Target, a C2H2-type domain-containing protein from Desulfurococcaceae (possibly one domain of it): MEDPVIVITRYLVLKKLVNDTTTLLAIKDYYVDGLSPSTIGYKYKISKFRVRGYIQRITDKTRNHLIATNIIRRVFPSIMNIEPVVIKVSNKYLCLLCDQTFSTELMAENHLKKKHKDLLNNVVNQIVQSIRKQVS

Starting minibinder: NPVSEEAAAFGDEAIEAADRYPGDERFARLVVDYYTALREKRQAGASDEEIRALIDEYREKFEELLRQQ

This is the structural model for those sequences.
Amino acid sequence: MEDPVIVITRYLVLKKLVNDTTTLLAIKDYYVDGLSPSTIGYKYKISKFRVRGYIQRITDKTRNHLIATNIIRRVFPSIMNIEPVVIKVSNKYLCLLCDQTFSTELMAENHLKKKHKDLLNNVVNQIVQSIRKQVS
Amino acid sequence: NPVSEEAAAFGDEAIEAADRYPGDERFARLVVDYYTALREKRQAGASDEEIRALIDEYREKFEELLRQQ
Repeated sequence: MEDPVIVITRYLVLKKLVNDTTTLLAIKDYYVDGLSPSTIGYKYKISKFRVRGYIQRITDKTRNHLIATNIIRRVFPSIMNIEPVVIKVSNKYLCLLCDQTFSTELMAENHLKKKHKDLLNNVVNQIVQSIRKQVS
Repeated sequence: NPVSEEAAAFGDEAIEAADRYPGDERFARLVVDYYTALREKRQAGASDEEIRALIDEYREKFEELLRQQ
């Protein structure tokens, strides 16, 4: 089984690297602060069904709400300090590392996984290592 | 960090300007240049003062483009 700390951290790192701060804050509001999808949707002016979608993707990775909550609470400060490498401008996602453009956030995320895998893995491992050092 | 929040807020402002004028590629180019420069400054260990100077530099460039509209 994949380590749930690594799986969740990679997901959150990817969201920060593509500069999707709204999704990150919605995830934190739900898991850490206990806000409802309706309240979160109102707060960020997005559909509560989009918020439920974010939750489902996290739940699918751990299949345990409490585990996800504990991981997210511990890694979130480090996630928010990451400098993004993809920005959305004029309805396109641009990779600042190689100047390729994508029409969707998912395409940009897949690009990072394939073409910038070492950068992604290094950021994830640094965060996971720092969290485990705090506990030991 | 207030400077990191300021840099992000300006970045959002710059993207909104680029989205307002999609037919003028210079706006999108300046957004890319700003984020590239910001990343380079952070990697070099730039001080908060240096980051504020970068924001001011790019705000002037964006304001000049806006005046041409």

All structures and binding effects here are computed predictions, not measurements.

## Round 1: A28F

Under A28F, interaction with the target is predicted to be essentially unaffected. On binder helix 2, A28 only grazes target V89, whereas F28 lies against target V89, S90, K92 and T101. The binder also shifts position, so the cost of accommodating the ring may cancel the added packing. The starting sequence remains the working design.

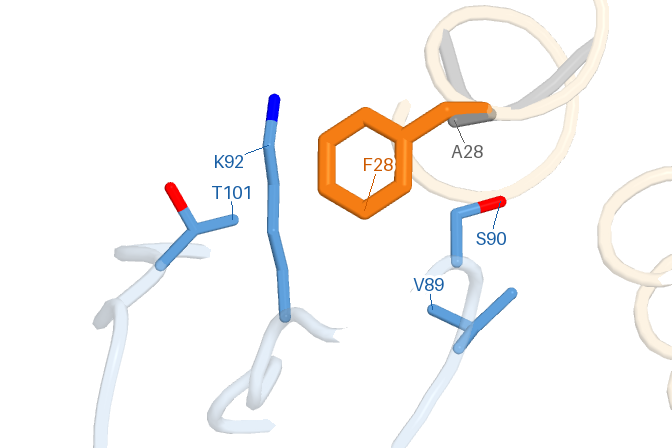
A28F near target V89, S90, K92 and T101, with the old binder laid onto the new pose (old side chain gray, new orange, target residues blue). Here and below, any dashes link polar atoms that lie close in one sampled model; the discussion ignores those that don't recur across predictions.

## Round 2: D19N

What D19N does to predicted binding is strengthen it. On binder helix 1, D19 hydrogen-bonds to the backbone of target S90; N19 keeps that bond and adds the backbone of target K88. An amide can donate hydrogen bonds as well as accept them, which probably suits this strand better than a carboxylate. Binder I15 also gains packing against target I87. D19N joins the working design.

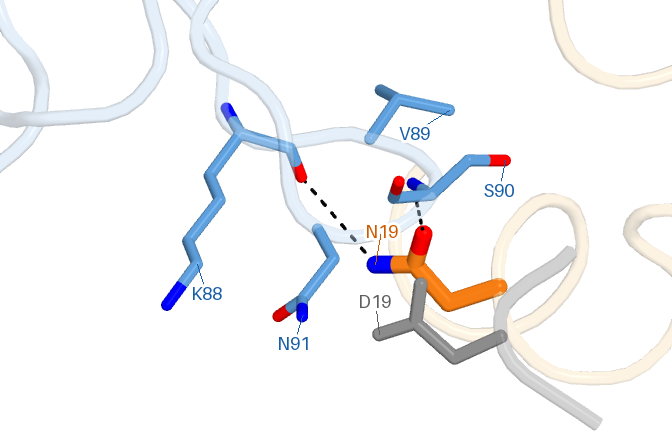
D19N beside target K88, V89, S90 and N91.

## Round 3: Y35R

With Y35R in place, the binder is expected to underperform the working design. Y35, on binder helix 2, rests on target P84, I87 and L96, while the arginine variant cannot be placed reliably on the target. A flexible, charged side chain is probably a poor substitute for a broad ring on this nonpolar patch. Y35 stays.

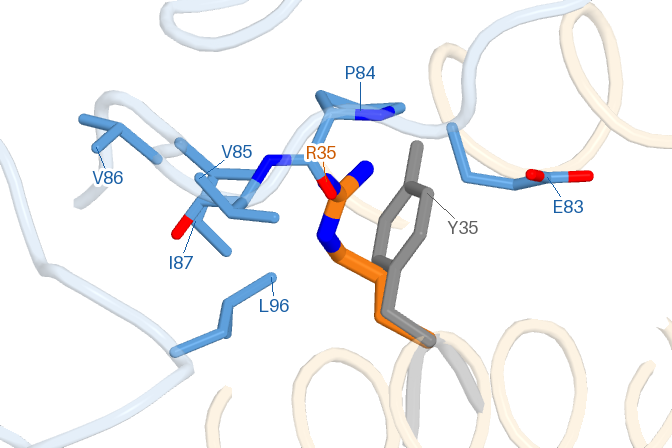
Y35R laid onto the earlier design's pose, near target P84, I87 and L96.

## Round 4: Y35H

If Y35H is made, predicted binding is much poorer. The complex is again too uncertain to assign new contacts. Histidine is aromatic but smaller and more polar than tyrosine, suggesting that target P84, I87 and L96 need more hydrophobic cover than it offers. The mutation is dropped.

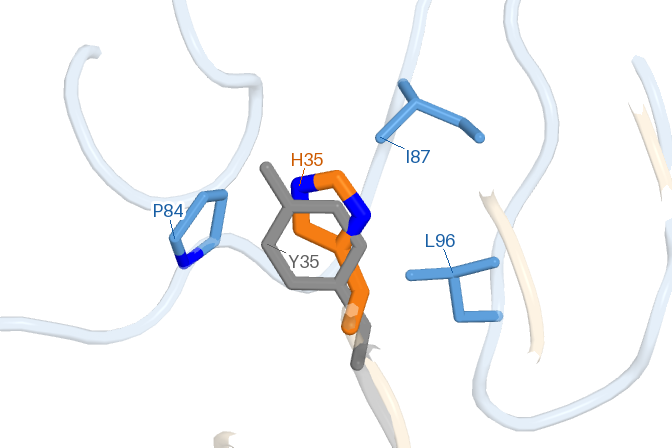
Y35H with target P84, I87 and L96.

## Round 5: R42W

Mutation R42W stands far below the working design in the predictions. R42, on binder helix 2, lies against target E83 and forms a salt bridge with it; with tryptophan, no dependable binding arrangement emerges. Losing the charge pair is a likely cause, though the bulky indole may also fit badly. R42 is retained.

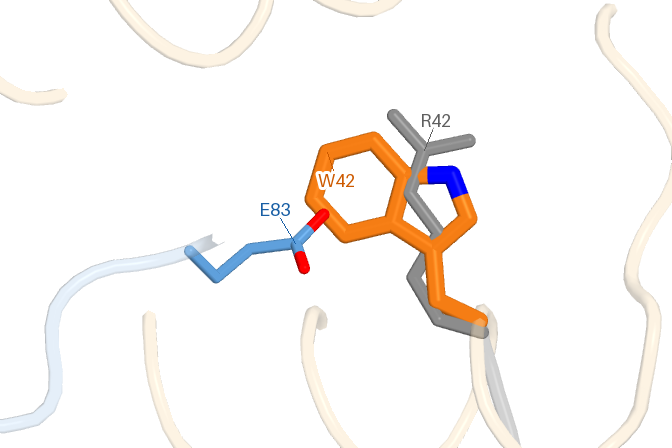
R42W laid onto the earlier design's pose, beside target E83.

## Round 6: V31A/T36N

Under V31A/T36N, interaction with the target is predicted to be favoured. Both sites lie on binder helix 2. Shortening V31 removes its packing against target I87, while N36 brushes target L96 where T36 had no lasting contact. These contacts do not explain the gain, and neither mutation can be credited alone. Both enter the working design.

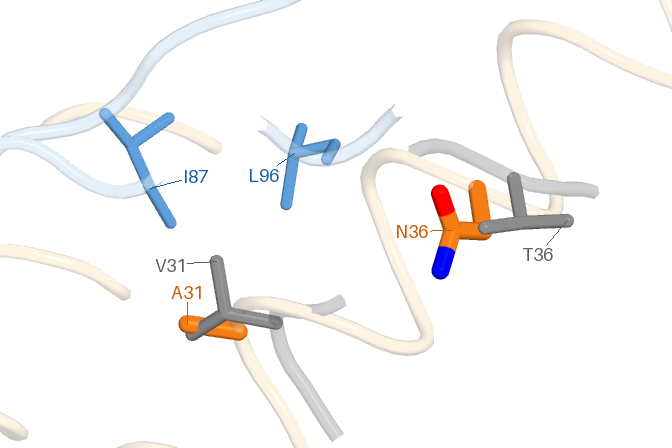
V31A/T36N with target I87 and L96.

## Round 7: I15A/A18V

What I15A/A18V does to modelled binding is weaken it greatly. On binder helix 1, I15 sits against target I87 and A18 just reaches target V89; the variant has no trustworthy placement. Alanine may leave a hydrophobic gap, or the branched valine may crowd its surroundings, but the effects cannot be separated. Neither is kept.

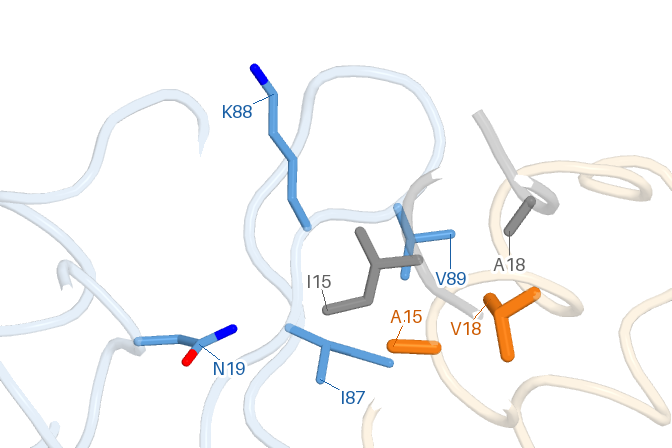
I15A/A18V near target N19, I87, K88 and V89.

## Round 8: A28E

With A28E in place, the binder is predicted to outperform the working design. Binder A28 has no persistent contact at this stage. E28 packs against target V89, hydrogen-bonds to target S90 and forms a salt bridge with target K92. Phenylalanine reaches these same residues in round 1 without benefit, which suggests that the polar interactions make the difference. A28E is carried forward.

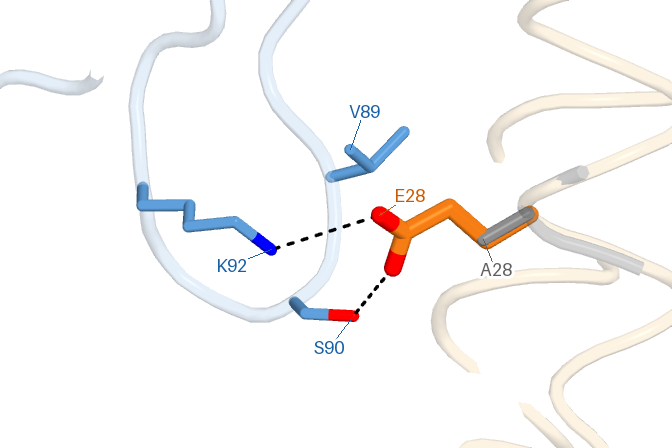
A28E with target V89, S90 and K92.

## Round 9: D12E

If D12E is made, binding is expected to be comparable. On binder helix 1, the longer side chain turns a glancing contact with target N19 into a hydrogen bond, while binder R39 loses its packing against target L97. The new bond may gain little over bonding to water. The working design keeps D12.

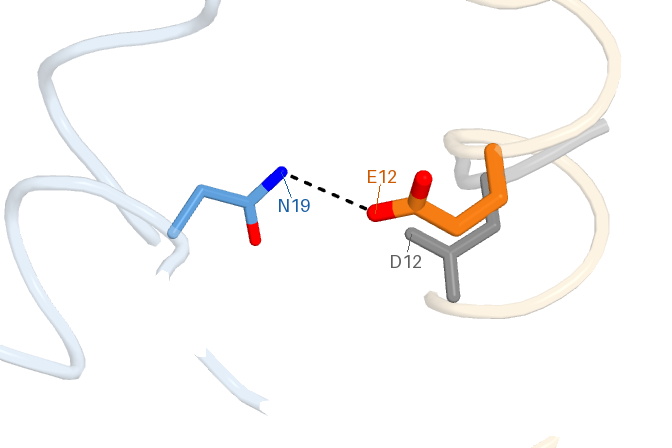
D12E beside target N19.

## Round 10: A31S

Mutation A31S stands below the working design in predicted binding. Binder A31 lightly touches target I87, but S31 holds no stable contact. Binder I15 also loses its packing with target V89, as does binder R39 with target L97. A hydroxyl beside this nonpolar surface may unsettle nearby packing. A31 stays.

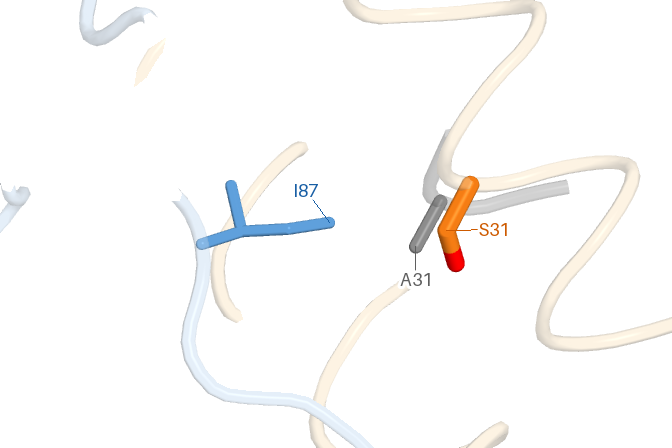
A31S beside target I87.

## Round 11: N19D/E25P/E28Y/E60R

Under N19D/E25P/E28Y/E60R, the modelled interaction is strongly disfavoured. Binder Y28 lies against target V89 and L94 but lacks glutamate's bonds to target S90 and K92. Binder D19 still bonds to the target S90 backbone, although it reverses the helpful mutation of round 2. Binder positions 25 (helix 2) and 60 (helix 3) have no regular target partner before or after, and binder R39 leaves target L97.

The changes at 19 and 28 are plausible causes, and proline might disturb its helix, but this round isolates none of them. The set is discarded.

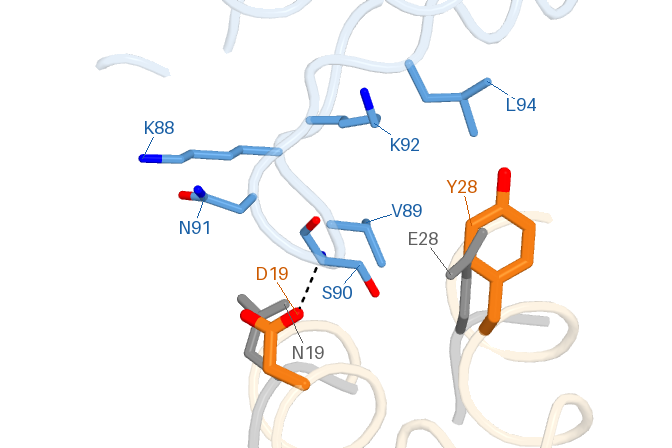
E28Y and N19D near target K88, V89, S90, K92 and L94.

## Round 12: G23E

What G23E does to predicted binding is leave it about as is. Neither glycine nor glutamate at this binder loop position engages the target, consistent with the neutral result. Binder R39 again loses target L97, so that contact appears to matter little. The working design is unchanged.

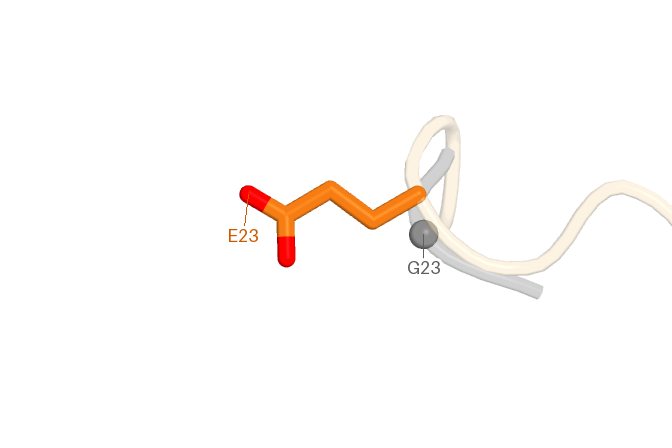
G23E, with no target residue close enough to draw.

## Round 13: E16A/A37R/D56E/F62L

With E16A/A37R/D56E/F62L in place, the binder is computed to outperform the working design. The sites span binder helix 1 (16), helix 2 (37) and helix 3 (56 and 62), and none holds a target contact before or after. Binder R39 loses its packing with target L97, so the contacts do not account for the improvement. An effect on the binder's own fold or charge is possible. All four are carried forward together.

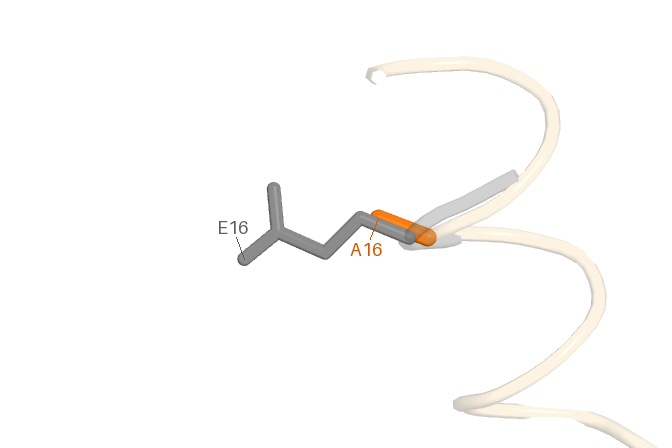
E16A, with no target residue near enough to show.

## Round 14: S4P/I15M/E28Q/A31D

If S4P/I15M/E28Q/A31D is made, binding is expected to be far poorer. In the working design, S4 on helix 1 hydrogen-bonds to target N81, I15 covers target I87 and V89, E28 pairs with target K92, and A31 skims target I87. The variant yields no credible complex.

Any of the mutations could contribute: proline removes the hydroxyl, methionine changes the packing shape, glutamine cannot form the salt bridge, and aspartate puts charge beside a hydrophobic residue. None is adopted.

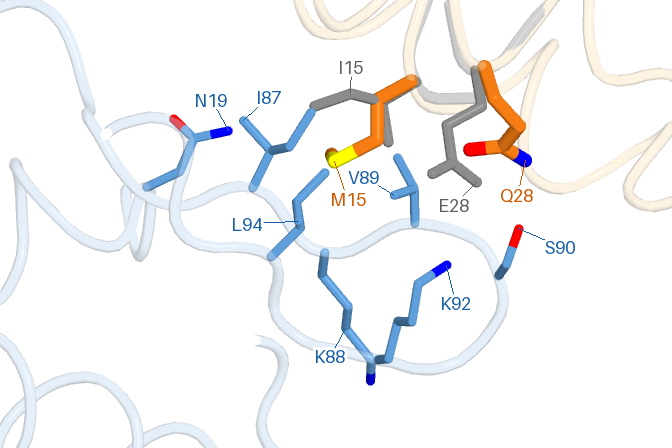
I15M and E28Q laid onto the earlier design's pose, near target I87, V89, S90 and K92.

## Round 15: N19Y/A31M/V32L/N36Q

The set N19Y/A31M/V32L/N36Q is predicted to fall far short of the working design. Beforehand, binder N19 bonds to the target S90 backbone and binder V32, on helix 2, rests against target L96. Binder A31 and N36 lightly touch target I87 and L96, respectively. The variant's placement is unresolved. Every replacement is larger, so crowding is a reasonable guess, though no single mutation can be blamed. The set is dropped.

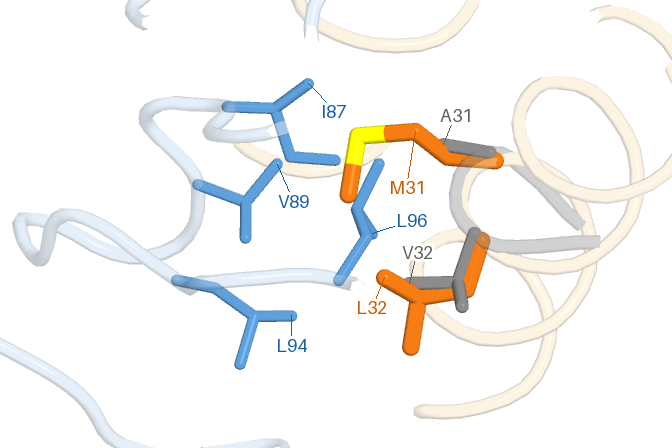
V32L and A31M laid onto the earlier design's pose, near target I87, V89, L94 and L96.

## Round 16: N19W

Under N19W, interaction with the target is predicted to be heavily disfavoured. The mutation removes the binder amide that bonds to the target S90 backbone, and no reliable complex is found. As tyrosine in round 15 also hints, a large ring probably fits poorly so close to the target's main chain. The working design keeps N19.

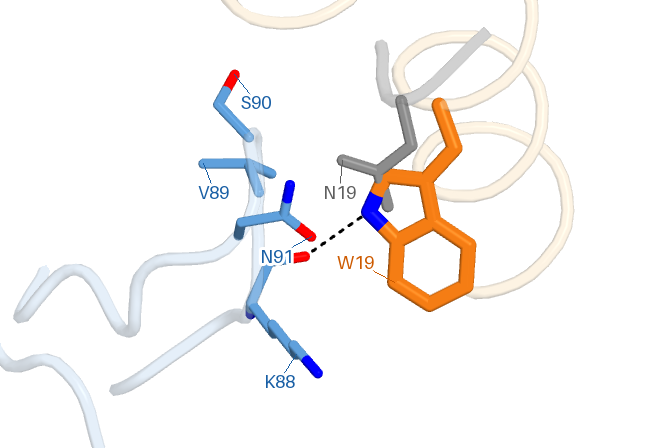
N19W with target K88, V89, S90 and N91.

## The resulting design

The best design overall comes from round 13 and is predicted to bind far better than the start, with a confidently modelled interface. It carries E16A/D19N/A28E/V31A/T36N/A37R/D56E/F62L.

Final sequence: NPVSEEAAAFGDEAIAAANRYPGDERFERLAVDYYNRLREKRQAGASDEEIRALIEEYREKLEELLRQQ

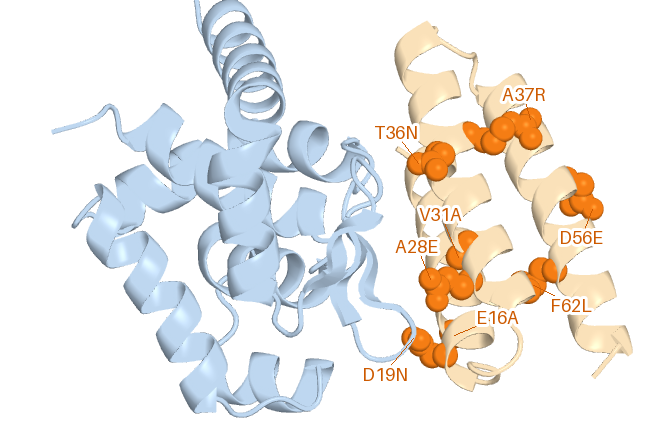
The whole final complex, with the target pale blue, the binder pale orange and side chains that differ from the start as orange spheres.

## What the target wants

The predictions favour hydrophobic cover for target P84, I87, V89 and L96, supplied by the binder's branched I15 and V32 and the broad ring of Y35. Alanine suits neighbouring binder position 31, although its gain comes together with T36N.

Around this patch, they favour matched polar groups on the binder: a compact amide at 19 for the target S90 backbone, glutamate at 28 for target S90 and K92, and arginine at 42 for target E83. Binder S4 also bonds to target N81 and binder L38 lies against target E83, though neither is tested alone.

The predictions argue against arginine or histidine at binder position 35, tryptophan at 19 or 42, and serine at 31. Replacing I15 or E28, or enlarging 31, 32 and 36, also looks risky, but that evidence comes only from combined mutations. Extra contact alone, as with binder F28 or E12, need not improve predicted binding.